# Side chain choices in a minibinder for protease inhibitor Inh

A phenylalanine on a loop of the target, protease inhibitor Inh from Roseibium, offers its ring to both helices of a 66-residue minibinder.

Target sequence: MKVQFVFLISSSLLLAACNTSSTGSGTPSVPDKDTPAVERGIPGEWNLKAMDSVLSCRVKVSGKKQDREGRATGFGCIGLDNFLMVDRWKREKGRVEFFRFADDRPVARVYRVSRDEFQGELLPSGREIVLKRR

Starting binder: SPEDEAEIRYGREFLAAKEEDMPEFIRMVARVSPEAARAVEQAYREAIGMMRRLFRERIRRRRAQQ

This is the structural model for those sequences.
């Protein structure tokens, strides 16, 4: 886990390479209604980025595809308010909230924009964020 | 209770893991900017301290409800 954390931070920089390849794809521009969101679920590996920063961090969301809540872990999430200590997630309808360790107040709230991307804000600051599946 | 013991164990492991990760992360930041590394280390330590306080308060409140 810890060694993977360090290597995954280095892998986050490869997002620039993905940016280069995005010019050839149009696949997610017209998503089907409900299917992509339901089939992928929330668990997985994600990159979290604040819109006012070039820095990103990795978020591991644990659980099974159909789960509506579970554990989460942030790696290197400095400068993202309370997200450094995130440890849980919950989904309610079209909304996903993240919670920091030992606190029942959400530290982030995001809404799905595609199969592999959520957008929203850190709480309580309101800083805009993007969560994109790795 | 068994549930309280599991929560206490989880919280201790979570905080320990965050403390254990800090030196390597700070070294990575320092390679780019020593000034940033000092600020990041301070922020990291303050966050851990606050989480320990919140953890103790949460455990106390749960036991008061029983």
């Amino acid at each position: 886990m810890k060694v993977q954390f360090v290597f995954l931070i280095s892998s986050s920089l490869l997002l620039a390479a993905c940016n280069t390849s995005s010019t050839g794809s149009g696949t997610p521009s017209v998503p089907d209604k409900d299917t992509p969101a339901v089939e992928r679920g929330i668990p997985g590996e994600w990159n979290l980025k604040a819109m006012d920063s070039v820095l990103s961090c990795r978020v591991k969301v644990s659980g099974k595809k159909q789960d509506r809540e579970g554990r989460a872990t942030g790696f290197g999430c400095i400068g993202l308010d309370n997200f450094l200590m995130v440890d849980r997630w919950k989904r309610e309808k079209g909304r996903v909230e993240f919670f920091r360790f030992a606190d029942d107040r959400p530290v982030a709230r995001v809404y799905r924009v595609s199969r592999d991307e959520f957008q929203g804000e850190l709480l309580p600051s309101g800083r805009e964020i993007v969560l994109k599946r790795r | 209770s068994p549930e309280d013991e599991a929560e206490i164990r989880y919280g201790r492991e979570f905080l320990a893991a965050k403390e254990e990760d800090m030196p390597e992360f700070i070294r990575m930041v320092a390679r780019v900017s020593p000034e940033a590394a000092r600020a990041v280390e301070q922020a990291y330590r303050e966050a851990i301290g606050m989480m320990r306080r919140l953890f103790r308060e949460r455990i106390r409140r749960r036991r008061a409800q029983q």

That ring is the target's Phe101, and the binder meets it with Tyr10, Phe14, Leu15, Met51 and Phe55. Every structure and binding outcome described here is computed, not measured. Each candidate makes one replacement in the binder and is compared with the parent sequence, the best design so far, which changes only when a candidate ranks better.

1. What happens with glutamate in place of Arg58, in helix 2? Result: the ranking is about level, and arginine stays. Arginine rests against the target's Ala102 and forms a salt bridge with its Asp104, whereas glutamate only grazes Ala102, and some packing rearranges elsewhere. The salt bridge appears dispensable in this setting.

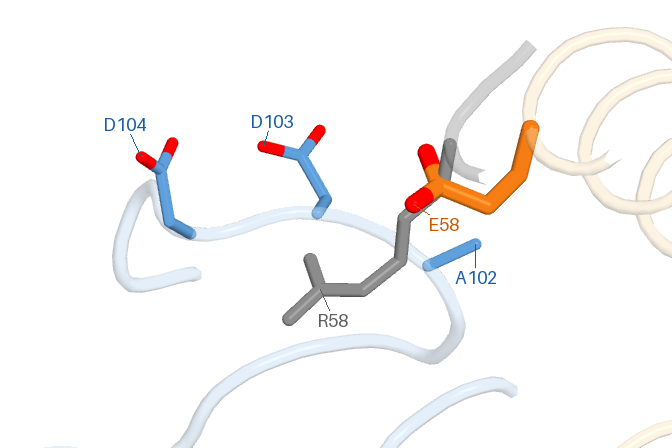
Glutamate (orange) in place of Arg58 (gray), with the target's Ala102, Asp103 and Asp104 in blue. Here and below, any dashes link polar atoms that lie close in one sampled model; the discussion ignores those that don't recur across predictions.

2. How does glutamate in place of Asp21, in helix 1, fare? Result: it ranks better and becomes part of the parent sequence. The side chain keeps its charge and grows by one carbon. Neither version holds a steady target contact, and the binder's Phe14 loses touch with the target's Met85, so the contacts do not explain the gain.

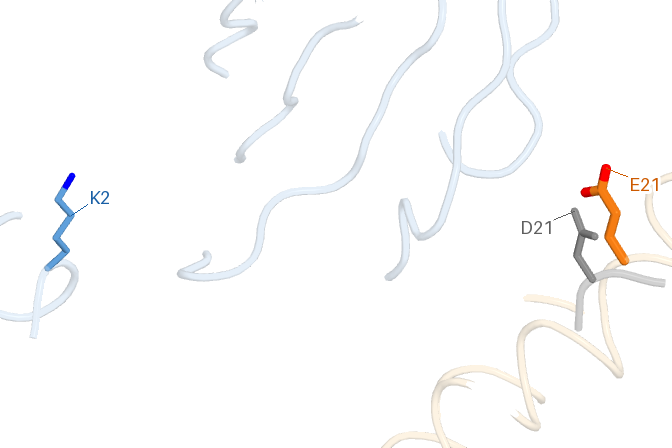
Glutamate in place of Asp21, with the target's Lys2.

3. What comes of serine in place of Tyr10, in helix 1? Result: the candidate is about as likely to bind, by the model, and tyrosine stays. Tyrosine hydrogen-bonds to the target's Arg71 and Asp87 and lies against its Arg71 and Phe101. Serine keeps only the hydrogen bond to Arg71, suggesting that the ring adds little here.

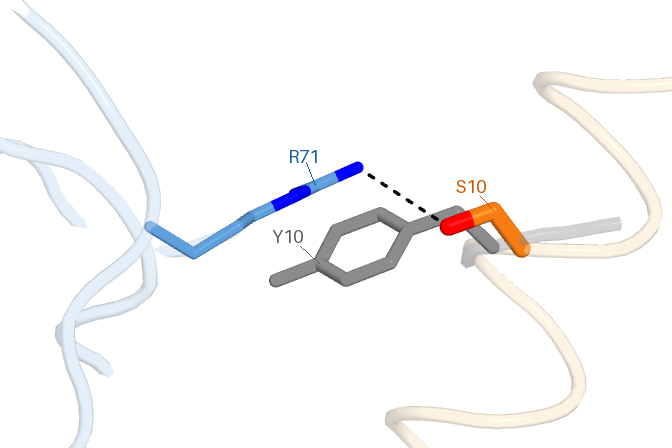
Serine in place of Tyr10, with the target's Arg71.

4. Where does valine in place of Arg58 rank? Result: worse than the parent sequence. The salt bridge to the target's Asp104 disappears, and contact with its Ala102 becomes faint. Glutamate gives up the same contacts without penalty, so the cost may come from valine itself, which is nonpolar and branches close to the backbone, a shape that helices accommodate poorly.

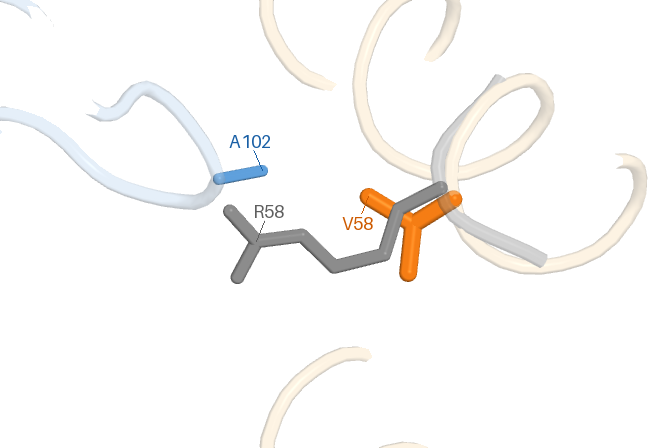
Valine in place of Arg58, with the target's Ala102.

5. What does leucine in place of Tyr44 do in helix 2? Result: the model makes binding less likely. Both side chains lie against the target's Ile78 and Leu84, and the binder's Phe14 regains the target's Met85. No lost contact accounts for the drop, though a broad ring may cover this hydrophobic pair more fully.

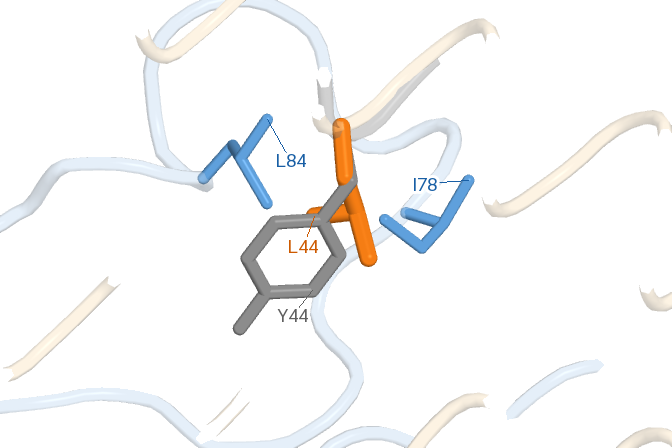
Leucine in place of Tyr44, with the target's Ile78 and Leu84.

6. How about isoleucine in place of Met51, further along helix 2? Result: this candidate ranks worse. Either residue reaches the target's Met85 and Phe101, but the binder's Leu15 now loses Phe101, and its Arg58 loses the salt bridge to the target's Asp104. Flexible methionine may fit where a stiffer, branched chain disturbs the surrounding interface.

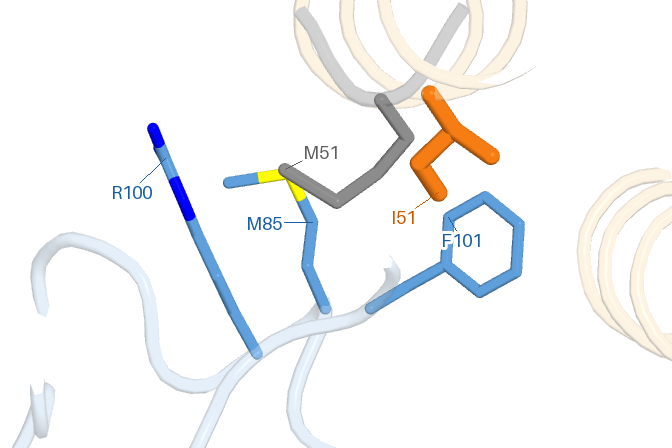
Isoleucine in place of Met51, with the target's Met85, Arg100 and Phe101.

7. What follows from phenylalanine in place of Lys18, in helix 1? Result: it ranks better and is carried forward. Lysine only brushes the target's Thr73, Gly74 and Leu84, while the ring settles against the target's Phe5 and Leu84. The binder shifts, and its Phe25 leaves the target's Gly76. A nonpolar ring probably suits these hydrophobic partners better than a charged amine does.

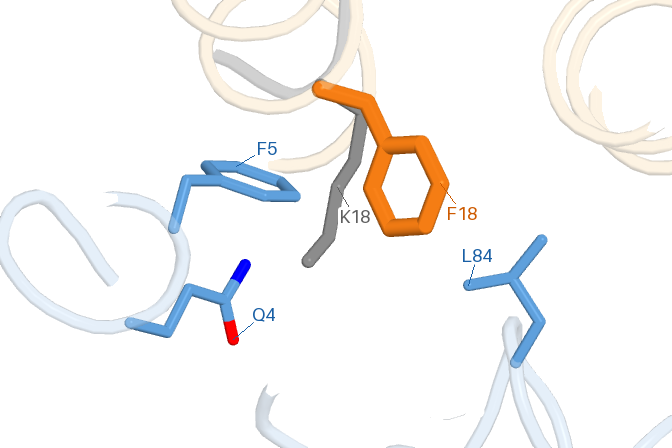
Phenylalanine in place of Lys18, with the target's Gln4, Phe5 and Leu84.

8. And tryptophan in place of Phe18? Result: the candidate is far less likely to bind, by the model. Tryptophan keeps the target's Leu84 but loses its Phe5. The larger double ring may be unable to sit where it meets both.

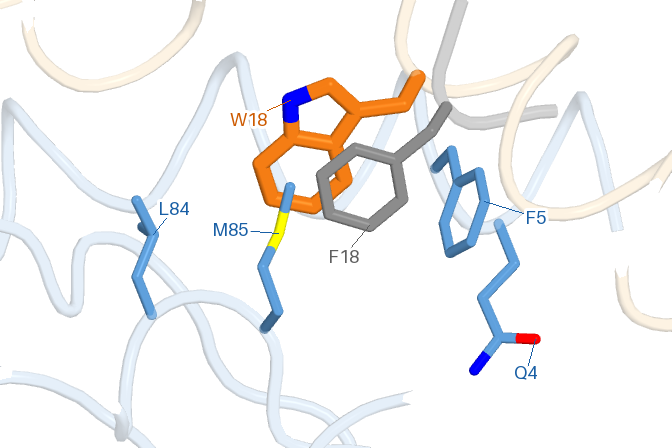
Tryptophan in place of Phe18, with the target's Gln4, Phe5, Leu84 and Met85.

9. What is the effect of arginine in place of Glu20, in helix 1? Result: it ranks worse. Neither residue touches the target steadily, so the contacts offer no explanation. Reversing the charge might upset the binder's own electrostatic balance.

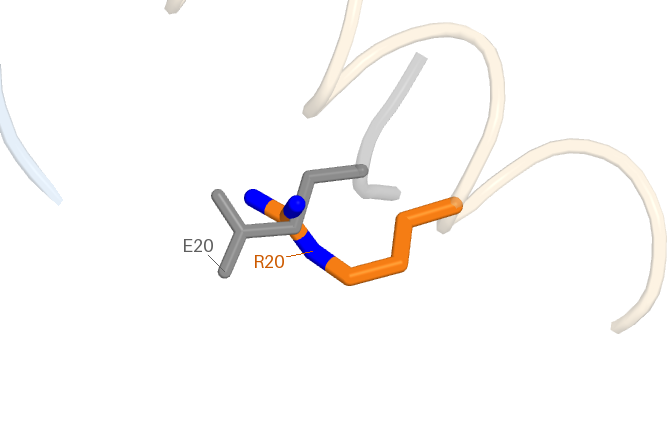
Arginine in place of Glu20, with no target residue near enough to draw.

10. How does methionine in place of Leu15, in helix 1, compare? Result: it ranks far worse. Both side chains meet the target's Phe101, leaving the size of the drop unexplained. Compact leucine may give that ring firmer support than a more mobile chain.

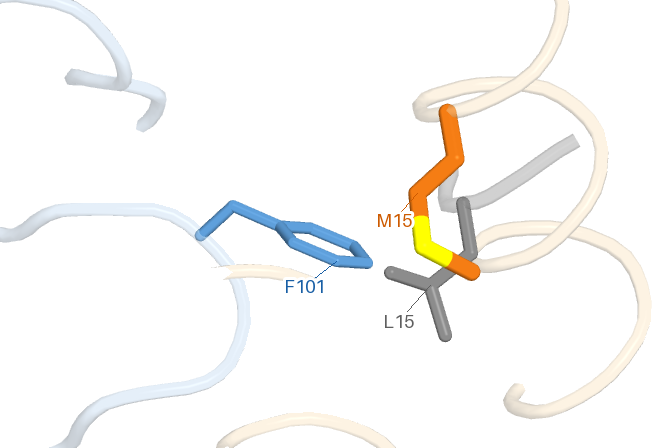
Methionine in place of Leu15, with the target's Phe101.

11. What about tyrosine in place of Arg58? Result: by the model, binding is far less likely. Arginine engages the target's Ala102 and Asp104, but the tyrosine candidate cannot be placed reliably, so its contacts are unknown. Together with glutamate and valine, it suggests that this position prefers a flexible, charged side chain.

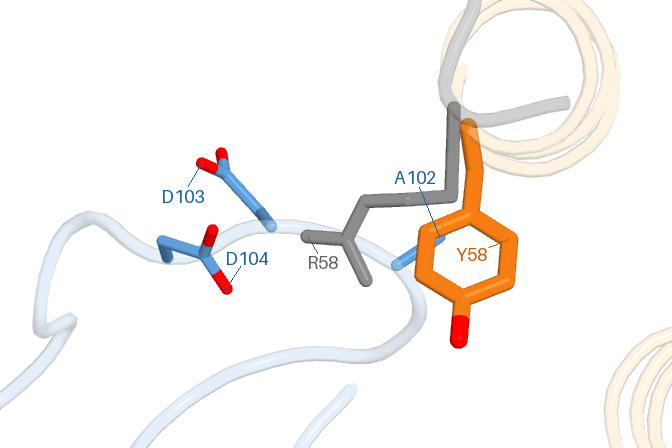
Tyrosine in place of Arg58, overlaid on the parent's pose beside the target's Ala102, Asp103 and Asp104.

12. Where does histidine in place of Phe18 leave the design? Result: ranking far worse. Histidine trades the target's Phe5 and Leu84 for its Met85, and the binder moves. In helix 2, Met50 loses the target's Met85, and Leu54 loses the target's Arg100 and Ala102, although helix 1 recovers some packing. This smaller, more polar ring seems a poor match for the hydrophobic spot that phenylalanine fills.

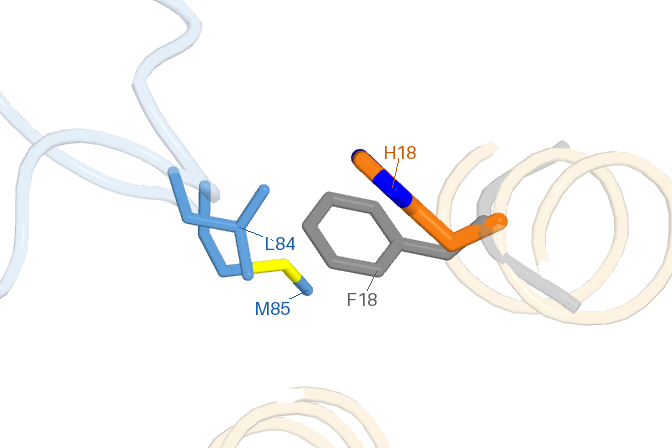
Histidine in place of Phe18, with the target's Leu84 and Met85.

13. What happens with valine in place of Pro23, in helix 1? Result: the candidate ranks better and becomes the parent sequence. Neither residue has a lasting target contact, but the binder's Phe25 returns to the target's Gly76, and its Arg58 gains a hydrogen bond to the backbone of the target's Ala102. Proline constrains the backbone and lacks an amide hydrogen, so removing it may let the helix settle differently.

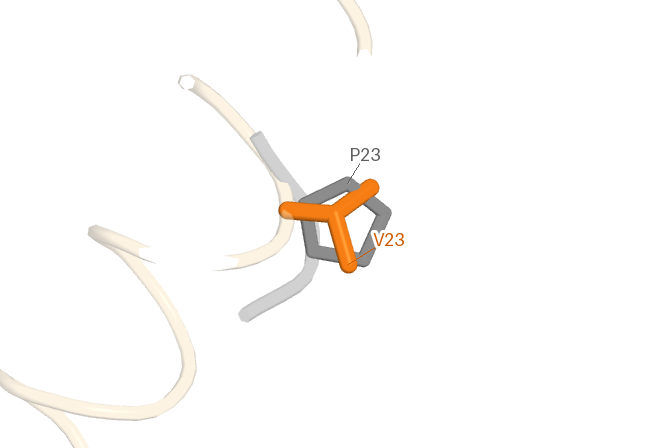
Valine in place of Pro23, with no target residue near enough to draw.

14. How does isoleucine in place of Met51 fare in this newer parent sequence? Result: it ranks far worse. Methionine lies against the target's Met85 and Phe101, while the candidate yields no trustworthy arrangement to inspect. A setback in both backgrounds strengthens the inference that this position suits an unbranched chain.

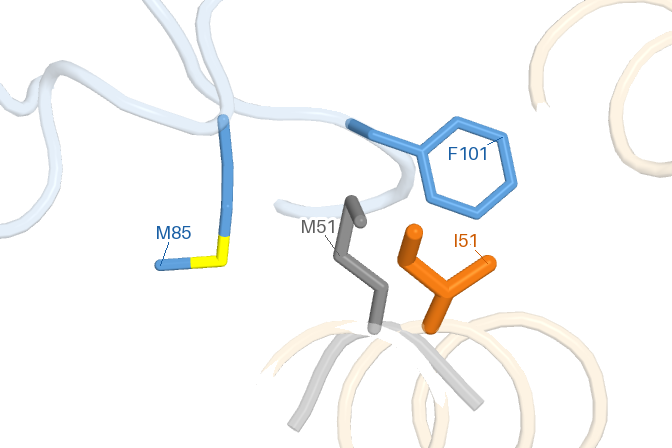
Isoleucine in place of Met51, overlaid on the parent's pose beside the target's Met85 and Phe101.

15. What does tryptophan in place of Phe14 do in helix 1? Result: the model rates it far less likely to bind. It keeps the target's Asp87 and Phe101 and adds Met85. However, the binder's Leu54 loses the target's Ala102, and the binder's Arg58 nears the target's Arg88, another positive charge. The extra bulk may push helix 2 out of its preferred position.

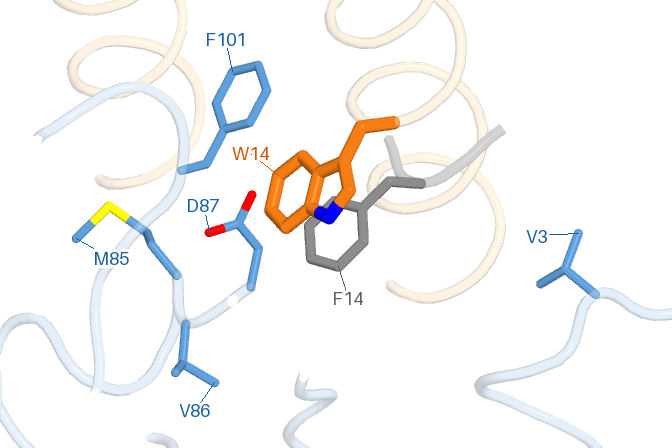
Tryptophan in place of Phe14, with the target's Val3, Met85, Val86, Asp87 and Phe101.

16. What comes of valine in place of Ala47, in helix 2? Result: a far worse ranking. Alanine's methyl group tucks against the target's Leu84 and Met85, and with valine the model finds no dependable placement for the binder. There may simply be no room for a larger side chain.

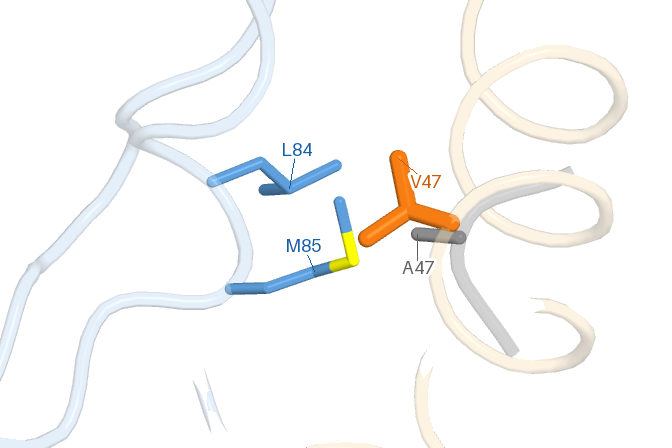
Valine in place of Ala47, overlaid on the parent's pose beside the target's Leu84 and Met85.

17. How about aspartate in place of Glu21, restoring the starting residue? Result: it ranks better and is kept. Glutamate skims the target's Gly74, Phe75 and Gly76, whereas aspartate rests against Phe75, joined by the binder's Glu24 and Met28. This packing may outweigh changes at the binder's Arg58, which loses its backbone hydrogen bond and approaches the target's Arg88. Since the opposite replacement helps in candidate 2, the preferred length appears to depend on the rest of the binder.

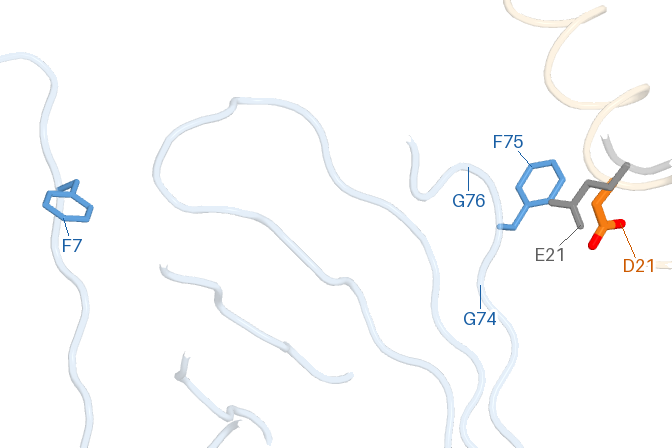
Aspartate in place of Glu21, with the target's Phe7, Gly74, Phe75 and Gly76.

18. What is the effect of tyrosine in place of Phe55, in helix 2? Result: this candidate ranks far worse. The ring keeps the target's Phe101 but loses its Ala102. The binder's Leu54 also loses Ala102, and its Ala47 parts from the target's Leu84. The added hydroxyl may be hard to accommodate in this nonpolar contact.

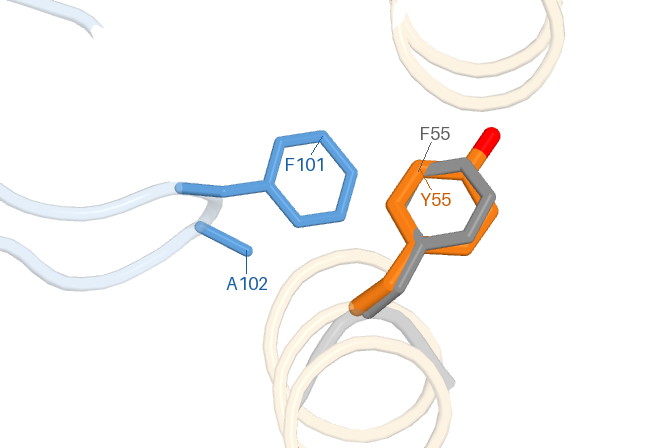
Tyrosine in place of Phe55, with the target's Phe101 and Ala102.

Candidate 17 is the best overall. It carries phenylalanine in place of Lys18 and valine in place of Pro23, ranks far better than the start, and has a confidently predicted interface.

Final binder: SPEDEAEIRYGREFLAAFEEDMVEFIRMVARVSPEAARAVEQAYREAIGMMRRLFRERIRRRRAQQ

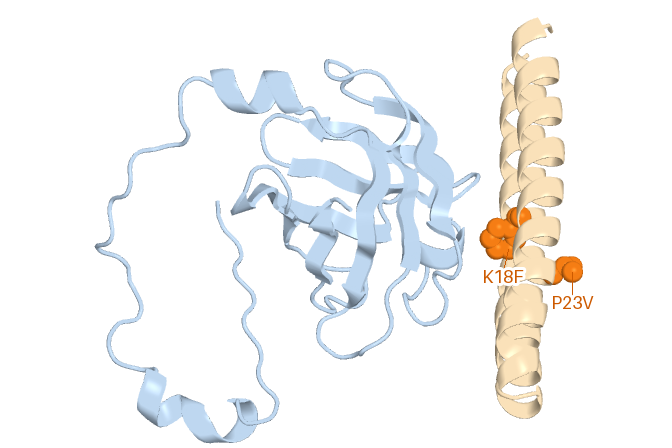
The whole final complex, with the target pale blue, the binder pale orange and the side chains that differ from the start as orange spheres.

The predictions favor a closely fitted hydrophobic face over the target's Phe101, Met85, Leu84 and Ile78. On the binder, that means Phe14, Leu15, flexible Met51 and Phe55 around the Phe101 ring, with Phe18, aromatic Tyr44 and small Ala47 against Leu84. The binder's Asp21, Glu24, Phe25 and Met28 extend the interface over the target's Phe75.

Elsewhere on the binder, the predictions favor a flexible, charged residue at 58, valine over proline at 23 and glutamate over arginine at 20, while position 10 tolerates serine where it is tried. They weigh against tryptophan at 14 or 18, more polar rings at 18 or 55, methionine at 15, leucine at 44, and branching next to the backbone at 47, 51 or 58.